Substitutions in a minibinder against bacteriohemerythrin

The binder covers a mostly helical surface of bacteriohemerythrin from Betaproteobacteria, where many glutamates lie beside a strip of aromatic and aliphatic side chains. It is an 81-residue minibinder that meets this surface with its second and third helices.

Target sequence: MALLNWKADYCTGNAKIDEDHRALFERVNDFHFAWQQNRDRKDIARVLNRLVEYAEEHFAREEEIMRASGYPGLARHQAIHEALFEQIFVLQGHFEDGRIRIDRDTVDFLRGWLVDHIVGEDMKFAAYVESGDEPAPARQASDIDVV

Starting binder: NEVLREFDRQMERLAPRARRAGISPERFRRFHQRARRRFRRRYEDKVAAGVPTEELLRFARDMAEEKVARLLRYHRRMLSR

Folding the sequences together gives this model.
């Protein structure tokens, strides 16, 4: 059984963003499956690296789509993406260095890392595009990134 | 490219701090490369907005410090679990 099951409720309505989100689900499911199959650490590390690389590419594409649309929440969203990426980057490093083993908490972290962002933040952008009534961005993004 | 060079200088200055925390030079190099790409985009936005060069240099220094501080915070939290 896959760790993540795609639901229609996750669709933002932007074809490229939704395609990326489905691909991210696949990469998290591939990581979970590799762990369940007791694959060796190098194989799991390769799958995790593909997830990390794809996440970076997706965040960049999503931010450019938001920039092109004039989304007022872009700076705040970029800061959230930075934090999300840094978390998985650190996880990857600890795993590659043999400092941690993959366990249920790791799997739960990845599920929340992806789904909570889509439901909580990417859907705000979807609402903005659909109706143009998206909430104004929180205050200056400088509180997070000195922008 | 003066501002980007300042960002790179600051990341290099901060690299020993990451090594002392147990982050390998290779992992820090990858972190630096990614942080540079994101910094470049934000720097370009500020240039387009007319931000003066001295302020951009300060931004580069502050950003490098902030990113490394955040990296180290997550790194330590992961170890403490």
């Amino acid at each position: 059984m896959a760790l993540l099951n795609w639901k229609a409720d996750y669709c933002t309505g932007n074809a490229k963003i939704d395609e990326d989100h489905r691909a991210l689900f696949e990469r998290v499911n591939d990581f979970h499956f590799a762990w369940q199959q007791n694959r060796d650490r190098k194989d799991i590390a390769r799958v995790l690296n593909r997830l990390v690389e794809y996440a970076e590419e997706h965040f960049a594409r999503e931010e450019e789509i938001m920039r092109a649309s004039g989304y007022p929440g872009l700076a705040r969203h970029q800061a959230i993406h930075e934090a999300l990426f840094e978390q998985i980057f650190v996880l990857q490093g600890h795993f590659e260095d043999g400092r941690i083993r993959i366990d249920r908490d790791t799997v739960d972290f990845l599920r929340g890392w992806l789904v909570d962002h889509i439901v909580g933040e990417d859907m705000k952008f979807a609402a903005y595009v659909e109706s143009g009534d998206e909430p104004a961005p929180a205050r200056q993004a400088s509180d997070i990134d000195v922008v | 490219n003066e501002v980007l060079r300042e960002f790179d200088r600051q990341m290099e200055r901060l690299a020993p701090r990451a090594r002392r925390a147990g982050i390998s030079p290779e992992r820090f190099r990858r972190f630096h490369q990614r942080a540079r790409r994101r910094f470049r985009r934000r720097y370009e936005d500020k240039v387009a907005a007319g931000v003066p060069t001295e302020e951009l240099l300060r931004f580069a220094r502050d950003m490098a410090e902030e990113k490394v501080a955040r990296l180290l915070r997550y790194h330590r939290r992961m170890l403490s679990r």

All structures here are computed, so read every effect on binding as a prediction, not a measurement. Each variant is made from the best design so far and compared with it. Target residues are labelled as such; all others are the binder's.

1. Q: Should I expect A35M to leave binding intact, or change it? A: Leave it intact, by prediction. In helix 2, A35 has no stable partner. Methionine reaches target F85 and E86, but F31 loses touch with target E86, which may cancel the gain. Alanine stays.

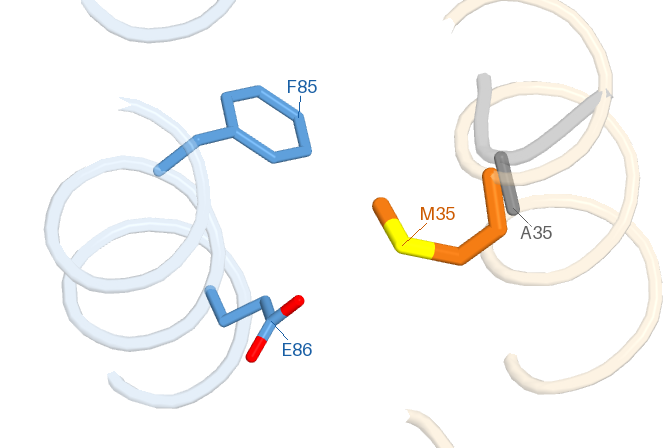
A35M beside target F85 and E86, with the old side chain gray, the new one orange and target residues blue. Throughout, dashed lines are the polar contacts of just the one model drawn; the discussion ignores those that don't recur across predictions.

2. Q: Could K46I weaken the interaction? A: Unlikely; predicted binding stays similar. Neither lysine nor isoleucine at this helix 2 position holds on to the target, and the substitution is dropped.

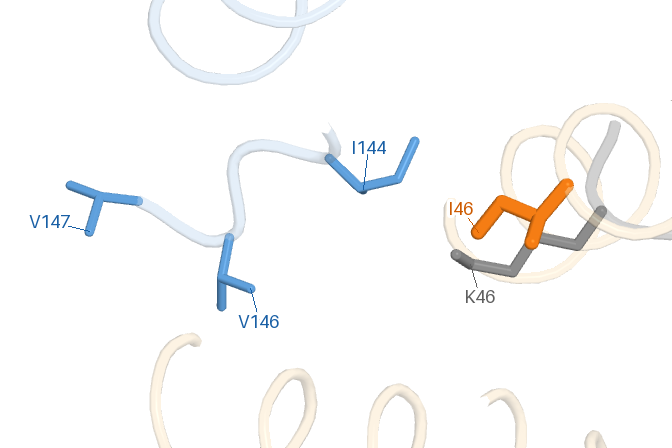
K46I with target I144, V146 and V147.

3. Q: Is R70Y deleterious to binding? A: Yes, it is predicted to be severely so. In helix 3, R70 forms salt bridges with target E82 and E86. The tyrosine variant cannot be placed reliably, so its contacts are unknown, though a bulky ring may fit poorly beside these acids. Arginine stays.

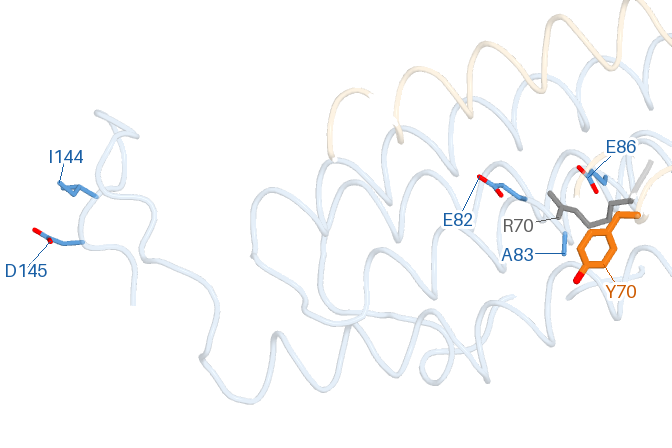
R70Y with target E82, A83 and E86.

4. Q: If we introduce E66F, should we expect the binder to improve? A: No, expect no meaningful change. In helix 3, phenylalanine reaches target V146 and V147, where glutamate has no lasting contact. Losses elsewhere, including salt bridges from R30 and R42, may offset this. It is not kept.

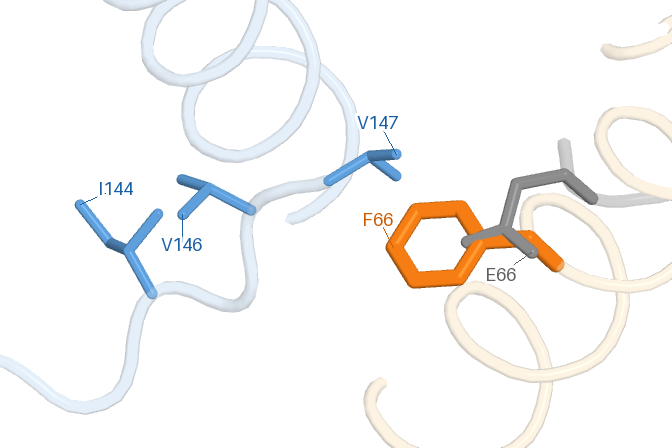
E66F with target I144, V146 and V147.

5. Q: Is L79I something I'd regret ordering? A: Not really; predicted binding is about the same. Near the end of helix 3, leucine rests against target H94 and R99. Isoleucine keeps only the histidine contact, suggesting that the other matters little. Leucine stays.

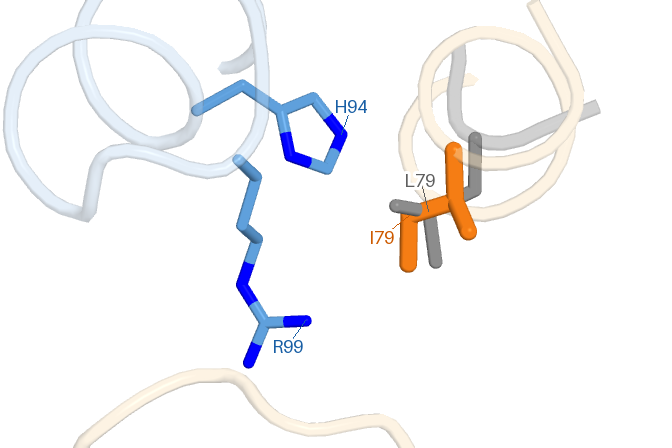
L79I with target H94 and R99.

6. Q: Should I expect H75W to leave binding intact, or change it? A: Change it, for the better, by prediction. In helix 3, histidine touches and hydrogen-bonds to target H94. Tryptophan keeps the packing and a backbone hydrogen bond while extending over target V90 and G93. Its broad ring probably covers more surface, helped by the room a glycine leaves. W75 is carried forward.

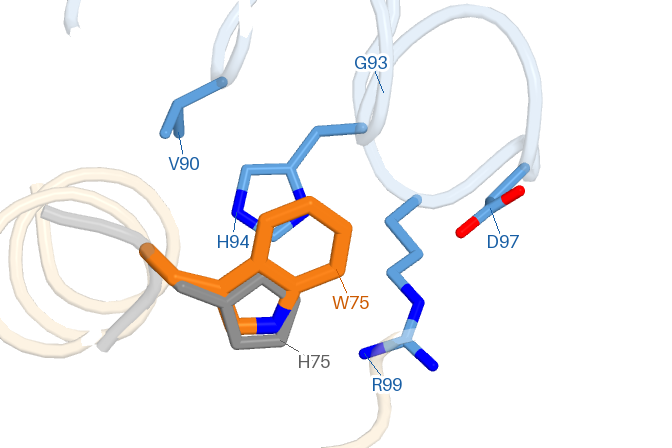
H75W with target V90, G93 and H94.

7. Q: Could R42A weaken the interaction? A: Unlikely; it is expected to stay similar. In this design, R42 of helix 2 leans on target Q78. Alanine gives up that contact at little apparent cost, but offers no gain, so arginine remains.

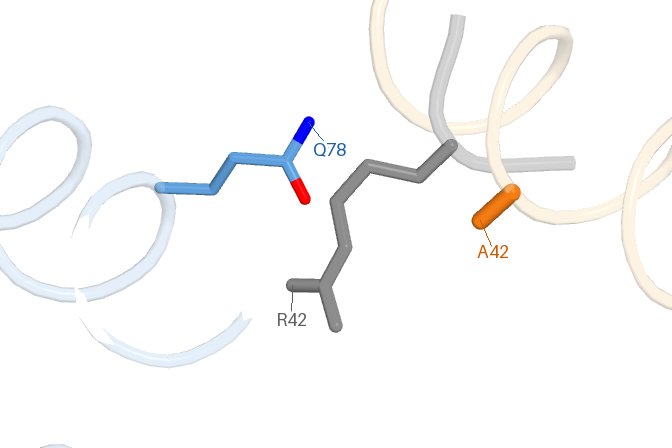
R42A with target Q78.

8. Q: Is K67P deleterious to binding? A: No, it is predicted to be neutral. Lysine's salt bridge to target E82 gives way to a glancing contact with target E86. Proline usually strains a helix, and the contacts do not explain why helix 3 tolerates it here. Lysine stays.

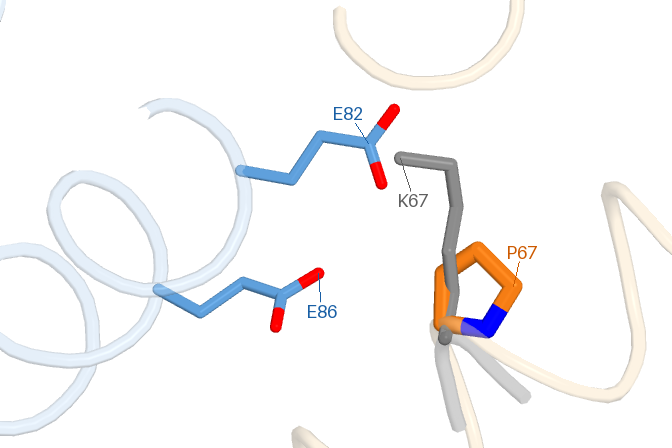
K67P with target E82 and E86.

9. Q: If we introduce Y74P, should we expect the binder to improve? A: No, expect a steep decline. Tyrosine lies across target A83, E86, Q87 and V90, whereas the proline variant finds no dependable placement. Removing the ring and distorting helix 3 could both contribute. Tyrosine stays.

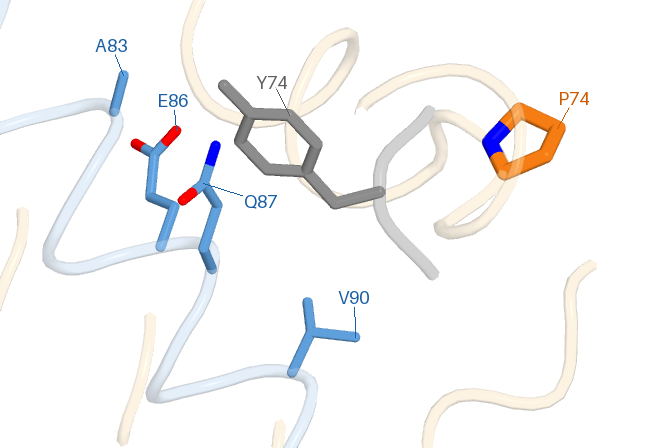
Y74P laid onto the earlier design's pose, with target A83, E86, Q87 and V90.

10. Q: Is R38I something I'd regret ordering? A: Not really; modelled binding is essentially unchanged. In helix 2, arginine pairs with target E63 and E82. Isoleucine only rests against target E82, but R41 takes up the bridge to target E63, perhaps compensating. The substitution is set aside.

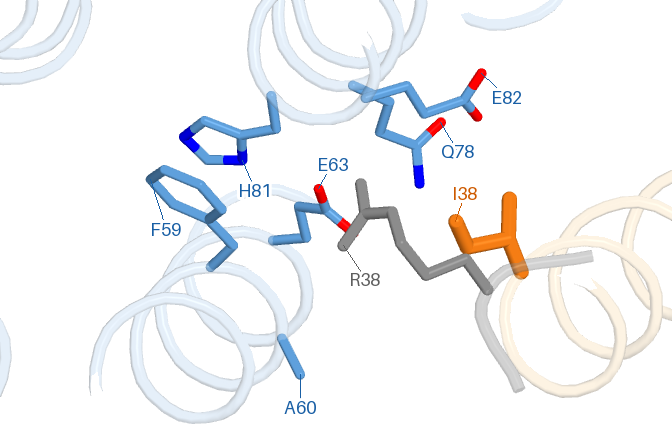
R38I with target F59, E63 and E82.

11. Q: Should I expect R38F to leave binding intact, or change it? A: Expect a change for the better. Phenylalanine trades arginine's salt bridges for packing against target E56, F59, E82 and F85, and R41 again pairs with target E63. Since isoleucine produces the same R41 pairing without benefit, the gain probably comes from the ring reaching the target's phenylalanines. F38 joins W75 in the best design so far.

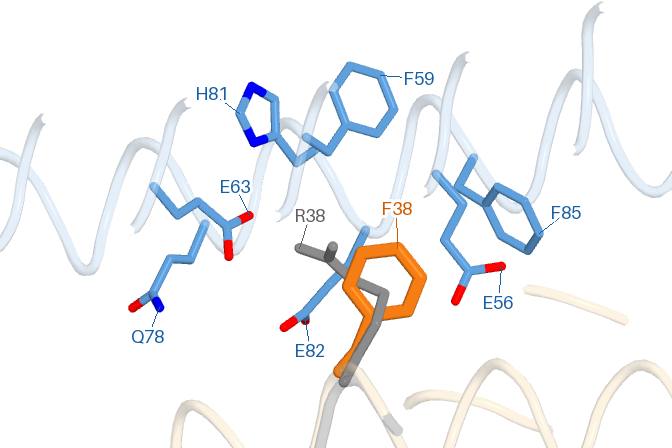
R38F with target E56, F59, E63, E82 and F85.

12. Q: Could R41A weaken the interaction? A: Yes, it is predicted to weaken it greatly. From helix 2, R41 lies against target A60 and bridges to target E63. Alanine only grazes target R67 and Q78, and R30, R34 and F38 each lose some packing. With position 38 now uncharged, this arginine may be an important anchor, and it is retained.

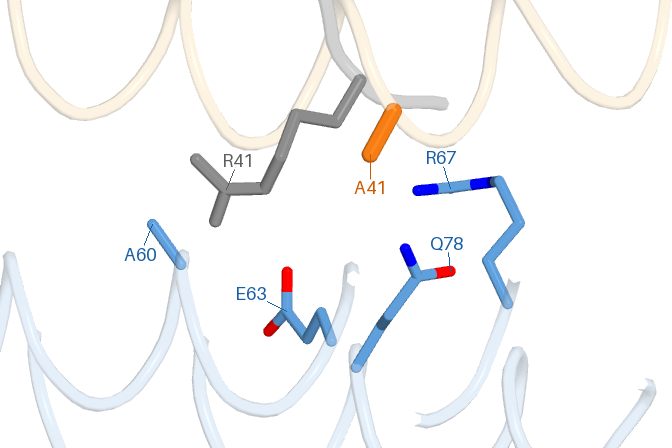
R41A with target A60, E63, R67 and Q78.

13. Q: Is F38G deleterious to binding? A: Yes, predicted binding falls. Glycine keeps none of the ring's contacts with target E56, F59, E82 and F85, and it may also loosen the helix. This supports the idea that filling the site matters. F38 stays.

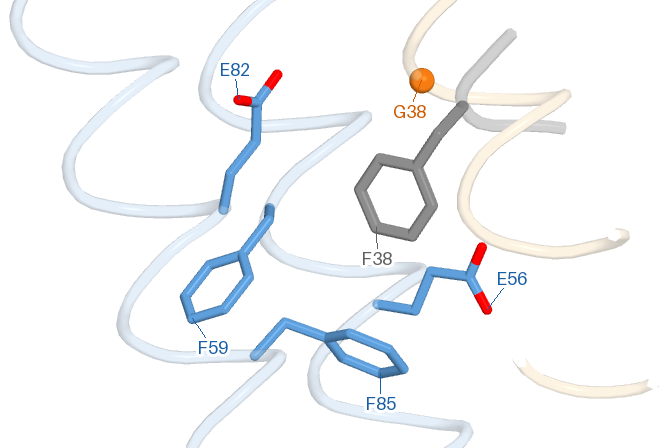
F38G with target E56, F59, E82 and F85.

14. Q: If we introduce Y74L, should we expect the binder to improve? A: No, expect a decline. Leucine touches target E86, Q87 and V90 just as tyrosine does, so the partners alone do not explain the loss. A flat ring with a polar tip may suit this partly polar patch better. Y74 is retained.

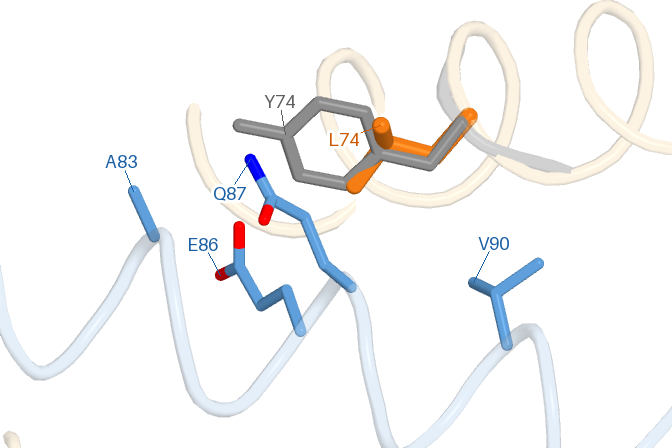
Y74L with target E86, Q87 and V90.

15. Q: Is R70N something I'd regret ordering? A: Not really; predicted binding holds steady. Asparagine loses the bridges to target E82 and E86 and only brushes the latter. Meanwhile K67 pairs with target E86 and R34 with target E53, possibly compensating. Lost charge alone therefore seems an unlikely reason for the R70Y result. Arginine stays.

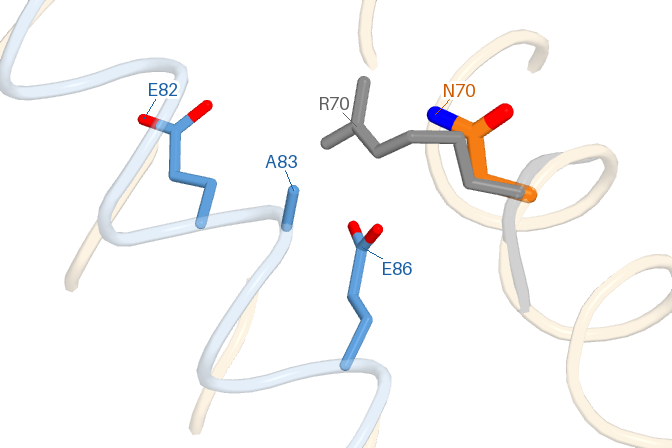
R70N with target E82, A83 and E86.

16. Q: Should I expect R42Y to leave binding intact, or change it? A: Expect a large change for the worse. R42 now touches target Q78 and pairs with target E82. Tyrosine finds no steady partner, and R30, R34 and F38 lose some packing. Alanine is tolerated in an earlier design, so either the ring disturbs the fit or R42 matters more once F38 is present. Arginine stays.

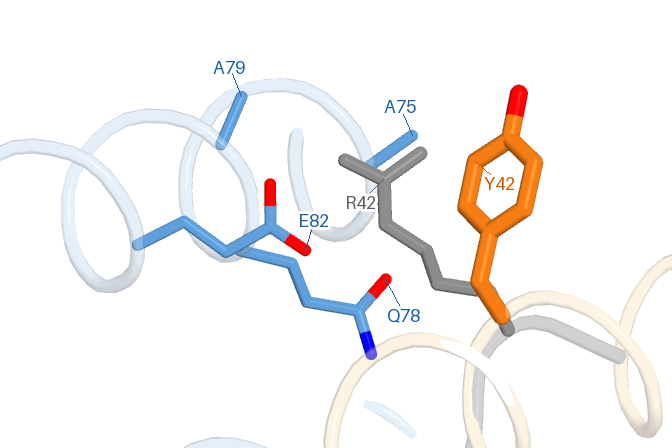
R42Y with target Q78, A79 and E82.

17. Q: Could R37H weaken the interaction? A: Yes, weaker binding is predicted. In helix 2, R37 forms a salt bridge with target E56. Histidine, shorter and mostly uncharged, scarcely reaches that glutamate, and F38 loses contact with it too. Reach and charge both seem useful here, and R37 remains.

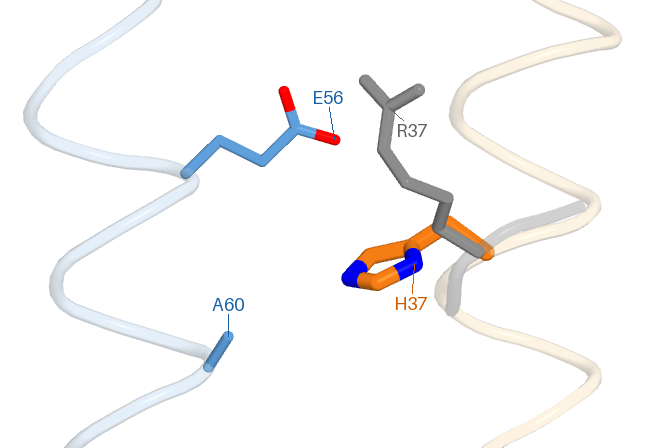
R37H with target E56 and A60.

18. Q: Is R27H deleterious to binding? A: No, the computed effect is neutral. Early in helix 2, arginine lies over target F89 and G93 and pairs with target E96 and D97. Histidine rests on target E96 and hydrogen-bonds to target D97, which may be an adequate replacement. It is not adopted.

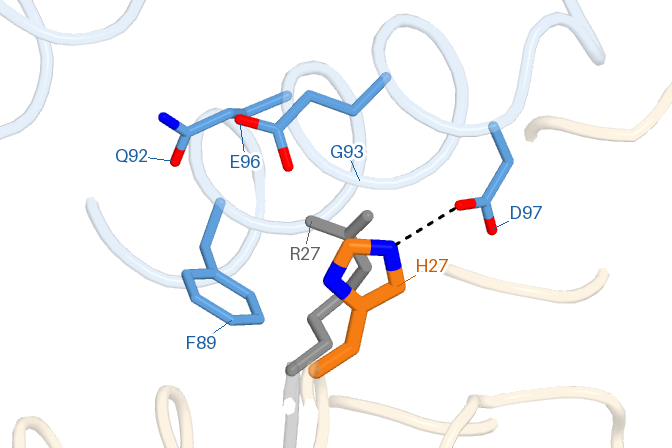
R27H with target F89, G93, E96 and D97.

19. Q: If we introduce E44R, should we expect the binder to improve? A: Yes, improvement is expected. Late in helix 2, glutamate has no stable target contact. Arginine forms a salt bridge with target E64, and K67 gains one with target E86. Reversing the charge probably suits this acidic surface enough to outweigh repulsion from nearby target R67. R44 is carried forward.

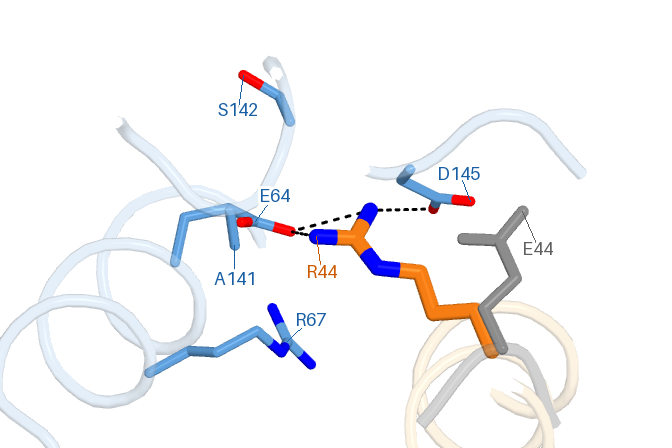
E44R with target E64 and R67.

The best design overall combines R38F, E44R and H75W. It is predicted to bind far better than the starting binder, with a confidently modelled interface.

Final binder: NEVLREFDRQMERLAPRARRAGISPERFRRFHQRARRFFRRRYRDKVAAGVPTEELLRFARDMAEEKVARLLRYWRRMLSR

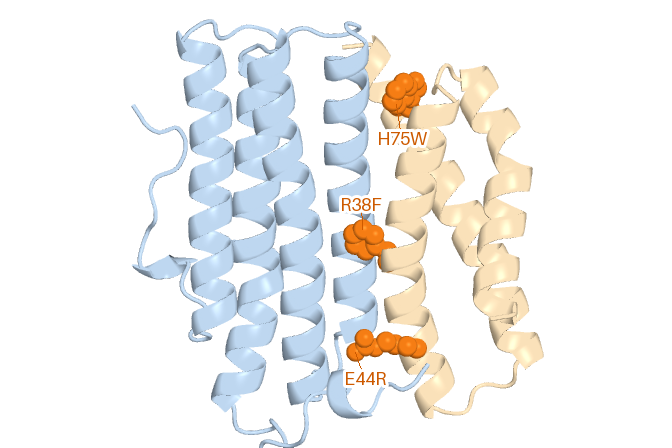
The final complex, with the target pale blue, the binder pale orange and the substituted side chains F38, R44 and W75 as orange spheres.

For this target, the predictions favor aromatic side chains on the nonpolar patches and long, positive ones facing the glutamates. They prefer phenylalanine at 38 against target F59 and F85, tyrosine at 74 across target E86, Q87 and V90, and tryptophan at 75 over target V90, G93 and H94. Arginine is favored at 37, 41 and 44, pairing with target E56, E63 and E64 respectively. F31, R34 and L71 also cover target F89, although no variant tests them.

Some salt bridges appear dispensable, since positions 27, 67 and 70 each tolerate an uncharged replacement, and extra hydrophobic contact at 35 or 66 brings no predicted gain. The predictions argue against shortening the arginines at 37 and 41, stripping the side chain from 38, replacing Y74 with leucine or proline, and putting tyrosine at 42 or 70.